The target was a DUF1854 domain-containing protein from Acidobacteriota.

Target sequence: MKLSRKAKRYDDSVLPGEFQGFETFHQTDVELDGTLDGFLRREDNGVQLGEMVLERHAPKKLSFAKLKTKAEQLSEQVNYLRERLEIVDHDRRGMYIQLRSLPPYKDDTQIQFNEISIGKNKIVVKRIAFYRKDEVKQQVPLQLSELELKRLLFDIRQAIA

Starting minibinder sequence: MSRDPRDIFYEDTEEEVARGLREYLEDEGIDTEGLSLEELIEKLAELRPVTARVLYRKVIEER

Modelled complex:
Amino acid sequence: MKLSRKAKRYDDSVLPGEFQGFETFHQTDVELDGTLDGFLRREDNGVQLGEMVLERHAPKKLSFAKLKTKAEQLSEQVNYLRERLEIVDHDRRGMYIQLRSLPPYKDDTQIQFNEISIGKNKIVVKRIAFYRKDEVKQQVPLQLSELELKRLLFDIRQAIA
Amino acid sequence: MSRDPRDIFYEDTEEEVARGLREYLEDEGIDTEGLSLEELIEKLAELRPVTARVLYRKVIEER
Repeated sequence: MKLSRKAKRYDDSVLPGEFQGFETFHQTDVELDGTLDGFLRREDNGVQLGEMVLERHAPKKLSFAKLKTKAEQLSEQVNYLRERLEIVDHDRRGMYIQLRSLPPYKDDTQIQFNEISIGKNKIVVKRIAFYRKDEVKQQVPLQLSELELKRLLFDIRQAIA
Repeated sequence: MSRDPRDIFYEDTEEEVARGLREYLEDEGIDTEGLSLEELIEKLAELRPVTARVLYRKVIEER
């Protein structure tokens, strides 16, 4: 039997090298019976978010139709990032929906986009760079103001509440 | 090489989009010889209908 589903997800010593100097965070959420885990680096004028996962452990039945509605609402509510989010895929095996930035950030060498995956009991937020020359994908920080981070946390929490 | 079809949204030209679609579809076992861009997107829709709709909008409707 599991003793706790609320164990810390990340360890500072094992973060990818791209996130050197980032600090992990782990918070419990009483209303969701869940956890918020991630890693970030705070700066004088904002936050670099590496990745975060909000997980719900409280029992809840959720149809795929309701999941679609929540994904649509989230894509509309998260309107303060530099790139707008759209629903781009339904993952048939995992019963989750993926949002991505469209249009993305784009320059001569790379494309960057935010990616939010919304499942029945879990939301994952990260940012990805695609380097065209090498055709390599790499996870990169999502730059946010403190206010934007607070809004994002509120919005993803609403989506799985 | 397996290519994520969601990355194809970000290609600059129709030629790049078509190449990416052929790579993905052939990795999935679908013959793409002779298919037009629109036919490639239709084949994608058989596997990933939401992704194909987004790609059609971006590449065909927003030409």

All structures and binding outcomes described here were computational predictions, and none was measured.

## Candidate 1: positions 11 and 50

E11Y+V50P was predicted to improve binding and became the parent sequence. In a binder loop, Glu11 had made no lasting contact, whereas Tyr11 lay against target Phe130 and hydrogen-bonded to Glu135, a pairing suited to an aromatic ring bearing a hydroxyl. In helix 4, Pro50 kept valine's contacts with target Val88, Asp89 and His90, and binder Thr51 gained a backbone-to-backbone hydrogen bond with Val88. Either swap could have brought the gain.

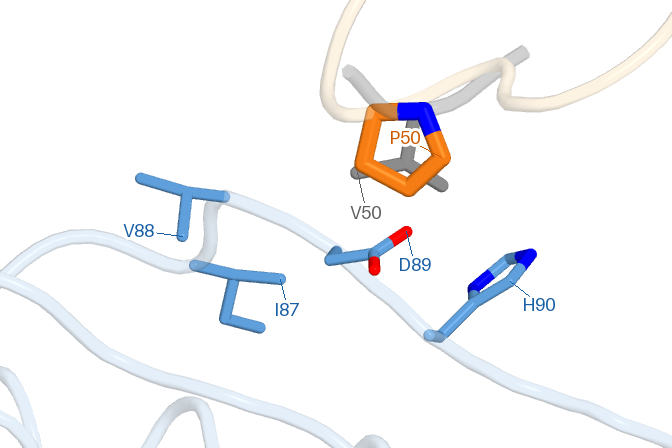
V50P beside target Ile87, Val88, Asp89 and His90, with the old side chain gray, the new one orange and target residues blue. The close-ups each come from a single predicted structure, whose polar contacts are dashed; the text follows the consensus of the predictions, so the two can differ.

## Candidate 2: positions 6 and 57

R6N+R57E was predicted to be severely damaging. Arg6 in binder helix 1 had formed a salt bridge with target Asp89 and hydrogen bonds with Gln98 and Arg100, while Arg57 in helix 4 had paired with target Glu86. The candidate could not be placed reliably, plausibly because both acids lost a positive partner.

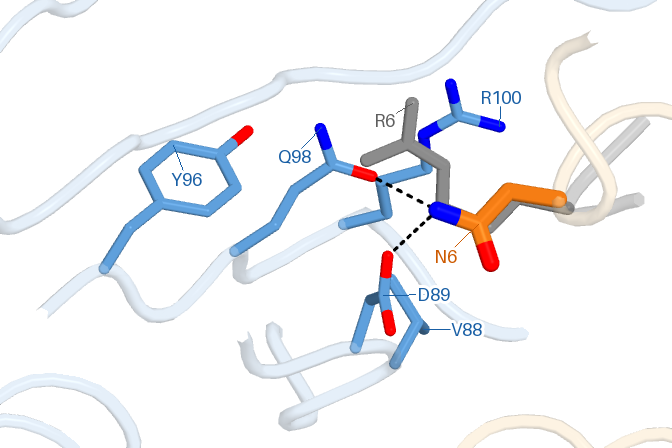
R6N among target Val88, Asp89, Tyr96, Gln98 and Arg100.

## Candidate 3: positions 9 and 18

Predicted to be advantageous, F9L+A18E was carried forward. Leu9 in helix 1 rested on target Val88 as phenylalanine had, and position 18 in helix 2 made no persistent contact before or after. Binder Tyr10 gained packing against target Arg100, while binder Arg6 lost its backbone hydrogen bond to that residue. These contacts did not clearly explain the improvement.

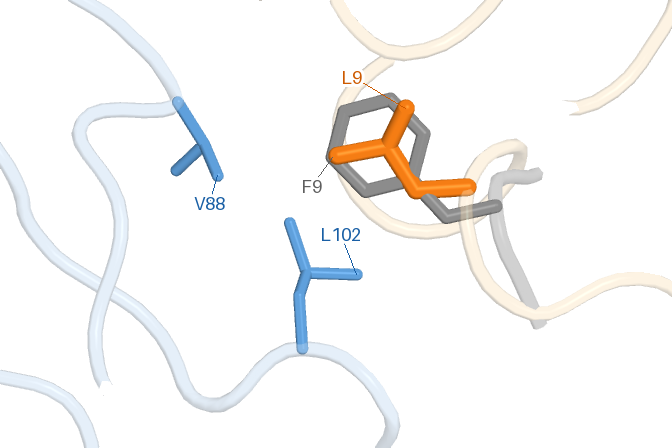
F9L beside target Val88 and Leu102.

## Candidate 4: positions 7 and 13

D7E+T13S was predicted to impair binding greatly. Asp7 in helix 1 had bridged target Arg100 and Lys137, but Glu7 held only Lys137. Loop position 13 had no steady partner in either form. With the charge unchanged, glutamate's extra length may have misplaced the carboxylate, although an effect of T13S could not be excluded.

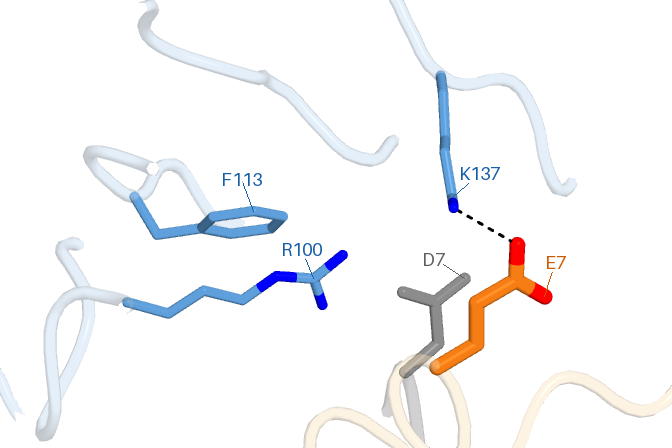
D7E with target Arg100, Phe113 and Lys137.

## Candidate 5: positions 12 and 50

Heavy damage to binding was predicted for D12L+P50K. The binder's loop residue Asp12 had formed salt bridges with target Lys106 and Arg132, which leucine could not supply, and a long, charged lysine replaced the compact Pro50 against the target strand. No dependable bound arrangement emerged to distinguish these possible causes.

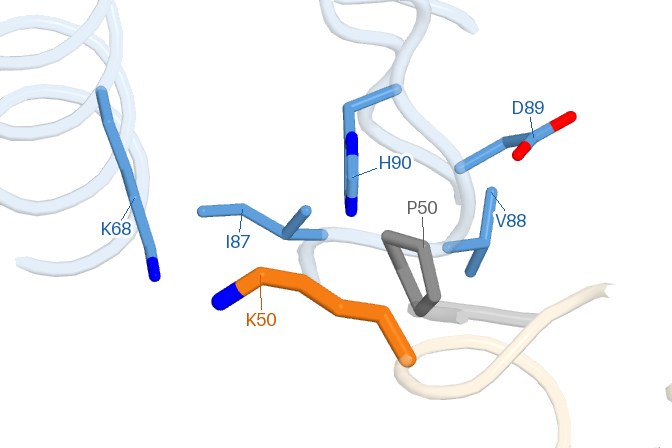
P50K with target Lys68, Ile87, Val88, Asp89 and His90.

## Candidate 6: positions 7 and 10

D7E+Y10Q was predicted to be highly damaging, and the binder's placement became uncertain. Tyr10 in helix 1 had nestled among target Arg100, Leu102, Pro104, Ile111 and Phe113 and hydrogen-bonded to the Ser101 backbone. Glutamine probably filled this largely nonpolar patch poorly, but D7E could also have contributed.

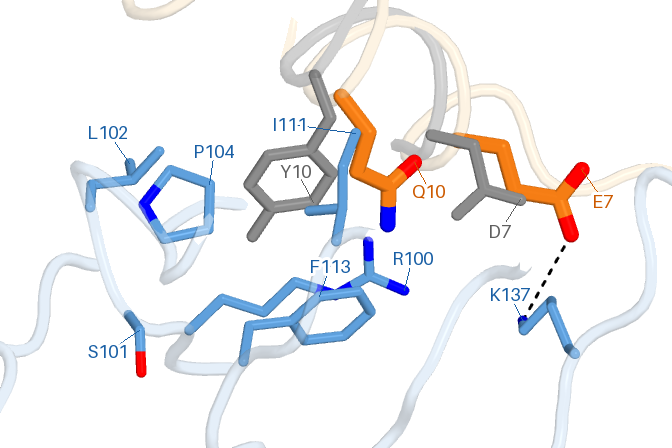
D7E+Y10Q amid target Arg100, Ser101, Leu102, Pro104, Ile111, Phe113 and Lys137.

## Candidate 7: positions 9 and 12

L9S+D12F was predicted to impair binding. The small, polar Ser9 lost leucine's contact with target Val88. Binder Phe12 still leaned on target Arg132 but gave up the salt bridges to it and Lys106, and binder Lys58 came near the like-charged Lys106. Both packing and charge pairing appeared to suffer.

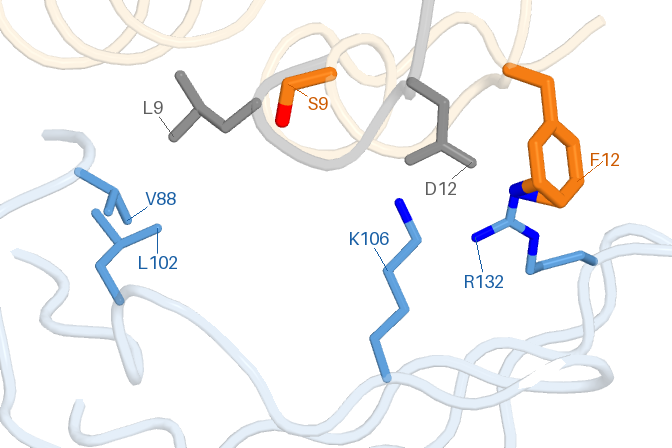
L9S+D12F with target Val88, Leu102, Lys106 and Arg132.

## Candidate 8: positions 49 and 57

With P49V+R57N, both in helix 4, binding was predicted to be sharply impaired, and no trustworthy complex was obtained. Pro49 had only grazed target His90, whereas Arg57 had paired with target Glu86. Losing that pair was a plausible cause, as in candidate 2, though the proline might also have shaped the start of the helix.

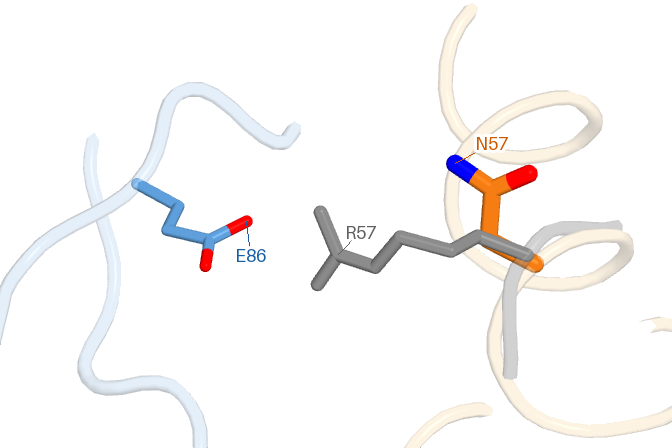
R57N beside target Glu86.

## Candidate 9: positions 10 and 48

Y10R+R48L was predicted to be very damaging and left the bound geometry unresolved. Arginine at binder position 10 would have brought positive charge to a nonpolar patch beside target Arg100. Leucine, meanwhile, could not preserve the salt bridge from the binder's loop residue Arg48 to target Asp89.

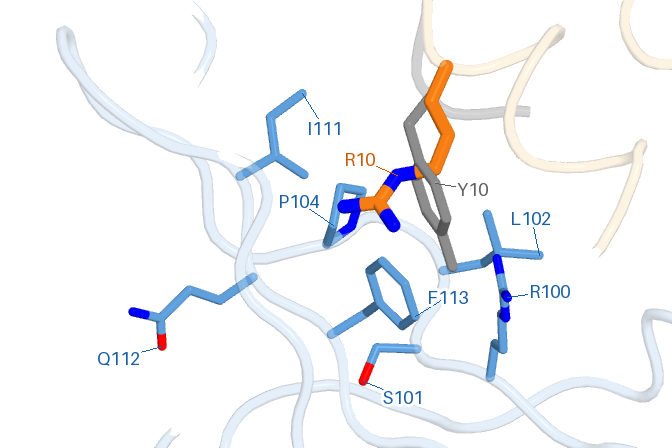
Y10R, overlaid on the parent's pose, with target Arg100, Ser101, Leu102, Pro104, Ile111 and Phe113.

## Candidate 10: positions 12 and 48

D12S+R48K was predicted to impair binding severely. Binder Lys48 retained the salt bridge to target Asp89, but Ser12 merely brushed target Lys106 and Arg132. The contacts pointed to the missing carboxylate as the likelier cause, although the swaps were not tested separately.

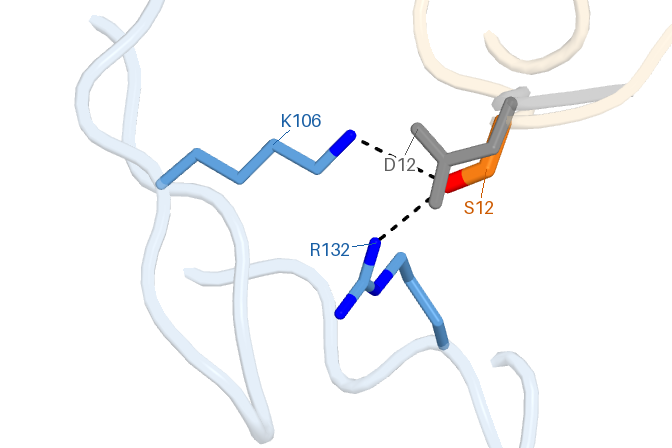
D12S with target Lys106 and Arg132.

## Candidate 11: positions 6 and 7

The swaps R6M+D7N were predicted to be damaging. Binder Met6 lay along target Val88, Asp89, Gln98 and Arg100 without arginine's salt bridge or hydrogen bond. Binder Asn7 touched target Phe130 and hydrogen-bonded to Lys137 but formed no salt bridges. Binder Tyr10 also lost its hold on target Arg100, Ser101 and Leu102. Neutral contacts apparently substituted poorly for charged ones.

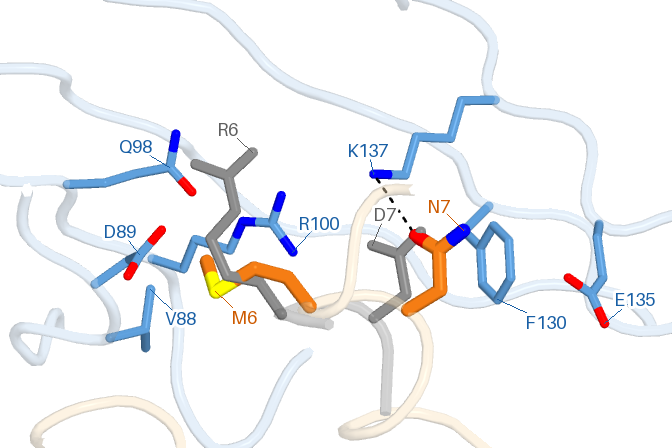
R6M+D7N among target Val88, Asp89, Gln98, Arg100, Phe130 and Lys137.

## Candidate 12: positions 12 and 49

A large impairment of binding was predicted for D12F+P49T, which yielded no reliable placement. Phenylalanine again removed the binder's charge facing target Lys106 and Arg132. The loss exceeded that of candidate 7, which shared D12F, suggesting that binder Pro49 mattered more than its faint contact with target His90 implied.

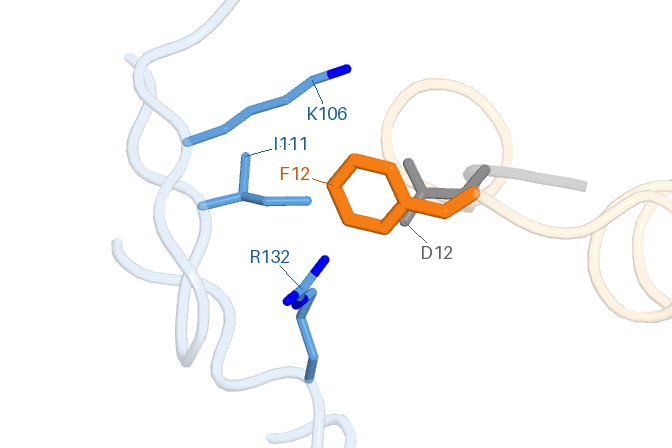
D12F beside target Lys106, Ile111 and Arg132.

## Candidate 13: positions 9 and 54

L9I+V54I was predicted to improve binding and became the parent sequence. Binder Leu9 had touched only target Val88, and Val54 in helix 4 only target Leu102, but each isoleucine reached both, presumably covering this hydrophobic surface more snugly. Binder Arg6 gained a hydrogen bond to target Tyr96 and exchanged packing on Arg100 for a backbone hydrogen bond. Binder Pro50 reached target Ile87, while Tyr10 left target Leu102.

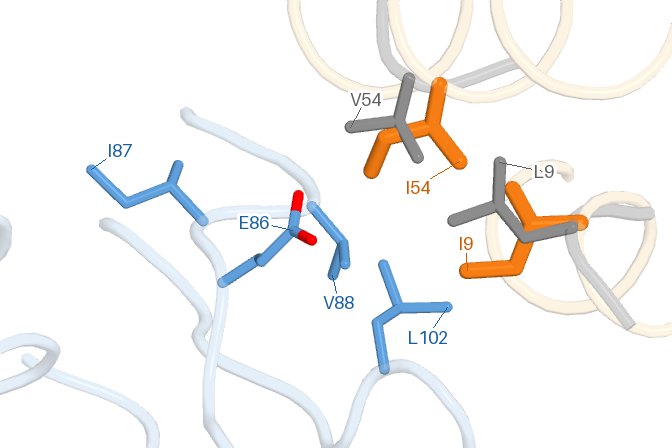
L9I+V54I with target Glu86, Ile87, Val88 and Leu102.

## Candidate 14: positions 6 and 10

Against the new parent sequence, R6V+Y10E was predicted to be damaging. Binder Val6 kept some packing but none of arginine's polar bonds. Binder Glu10 paired with target Arg100 and touched Ile111 and Phe130, abandoning Ser101, Pro104 and Phe113. Binder Asp4 lost its own bridge to Arg100, so the new pair may simply have displaced an old one.

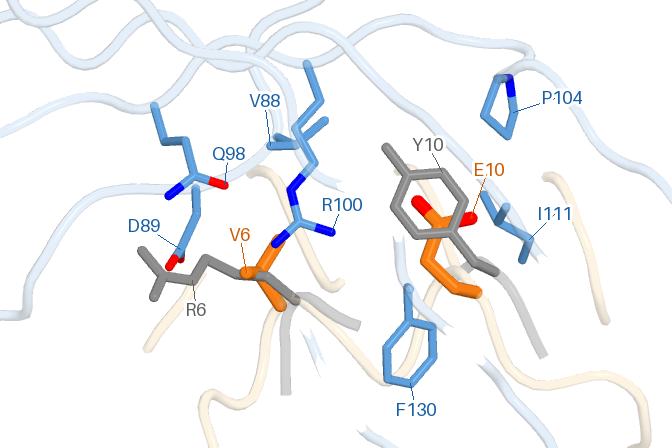
R6V+Y10E among target Val88, Asp89, Gln98, Arg100, Pro104, Ile111 and Phe130.

## Candidate 15: positions 7 and 12

D7W+D12W was predicted to impair binding greatly. Binder Trp7 spread over target Phe113, Ile128, Phe130 and Lys137, and Trp12 over a target surface including Lys106, Ile111 and Arg132. Yet the salt bridges of both replaced aspartates vanished, along with those of binder Asp4 and the hydrogen bond from Tyr11 to target Glu135. Broader packing seemingly could not compensate.

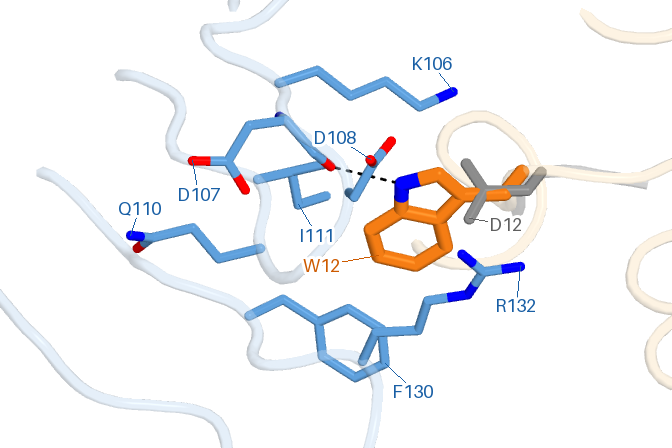
D12W with target Lys106, Asp107, Gln110, Ile111, Phe130 and Arg132.

## Candidate 16: positions 6 and 12

R6I+D12N was predicted to be strongly damaging. Binder Ile6 sat against target Val88, Asp89 and Arg100 without polar bonds. Binder Asn12, close to aspartate in shape but neutral, only hydrogen-bonded to target Lys106. Lost charge pairing at either site could have explained the result.

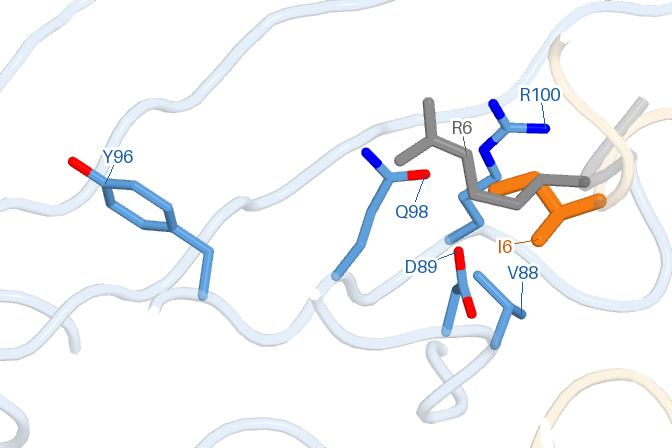
R6I among target Val88, Asp89, Tyr96, Gln98 and Arg100.

## The resulting design

Candidate 13 was the best overall, carrying F9I+E11Y+A18E+V50P+V54I, and was predicted to bind far better than the starting design.

Final sequence: MSRDPRDIIYYDTEEEVERGLREYLEDEGIDTEGLSLEELIEKLAELRPPTARILYRKVIEER

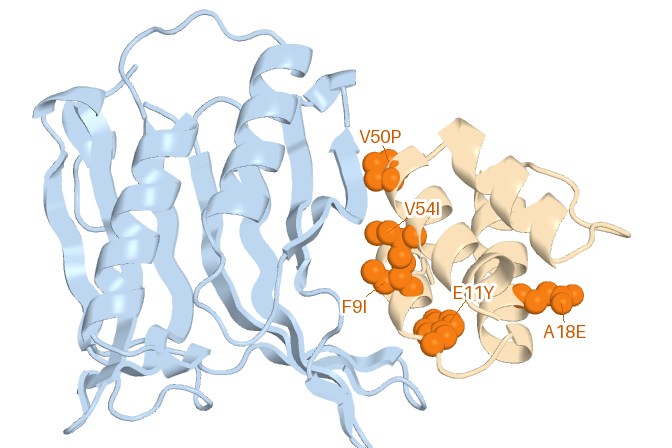
The final complex, with the target pale blue, the binder pale orange and side chains differing from the start as orange spheres.

The predictions favored a hydrophobic center surrounded by matched charges, although paired swaps left each residue's share uncertain. At the center, binder isoleucines 9 and 54 covered target Val88 and Leu102, Tyr10 lay against target Pro104, Ile111 and Phe113, and Tyr11 met target Phe130 and Glu135. The binder's compact Pro50 and hydrogen-bonding Thr51 held the target strand around Val88.

Around this center, the favored binder had aspartates at 4 and 7 for target Arg100 and Lys137, and at 12 for target Lys106 and Arg132. Its arginines at 6 and 48 faced target Asp89, and Arg57 faced target Glu86. The predictions argued against neutralizing positions 6, 7, 12 or 57, lengthening Asp7, or replacing Tyr10 or Pro49. Predicted gains came with refined packing that left the salt bridges intact.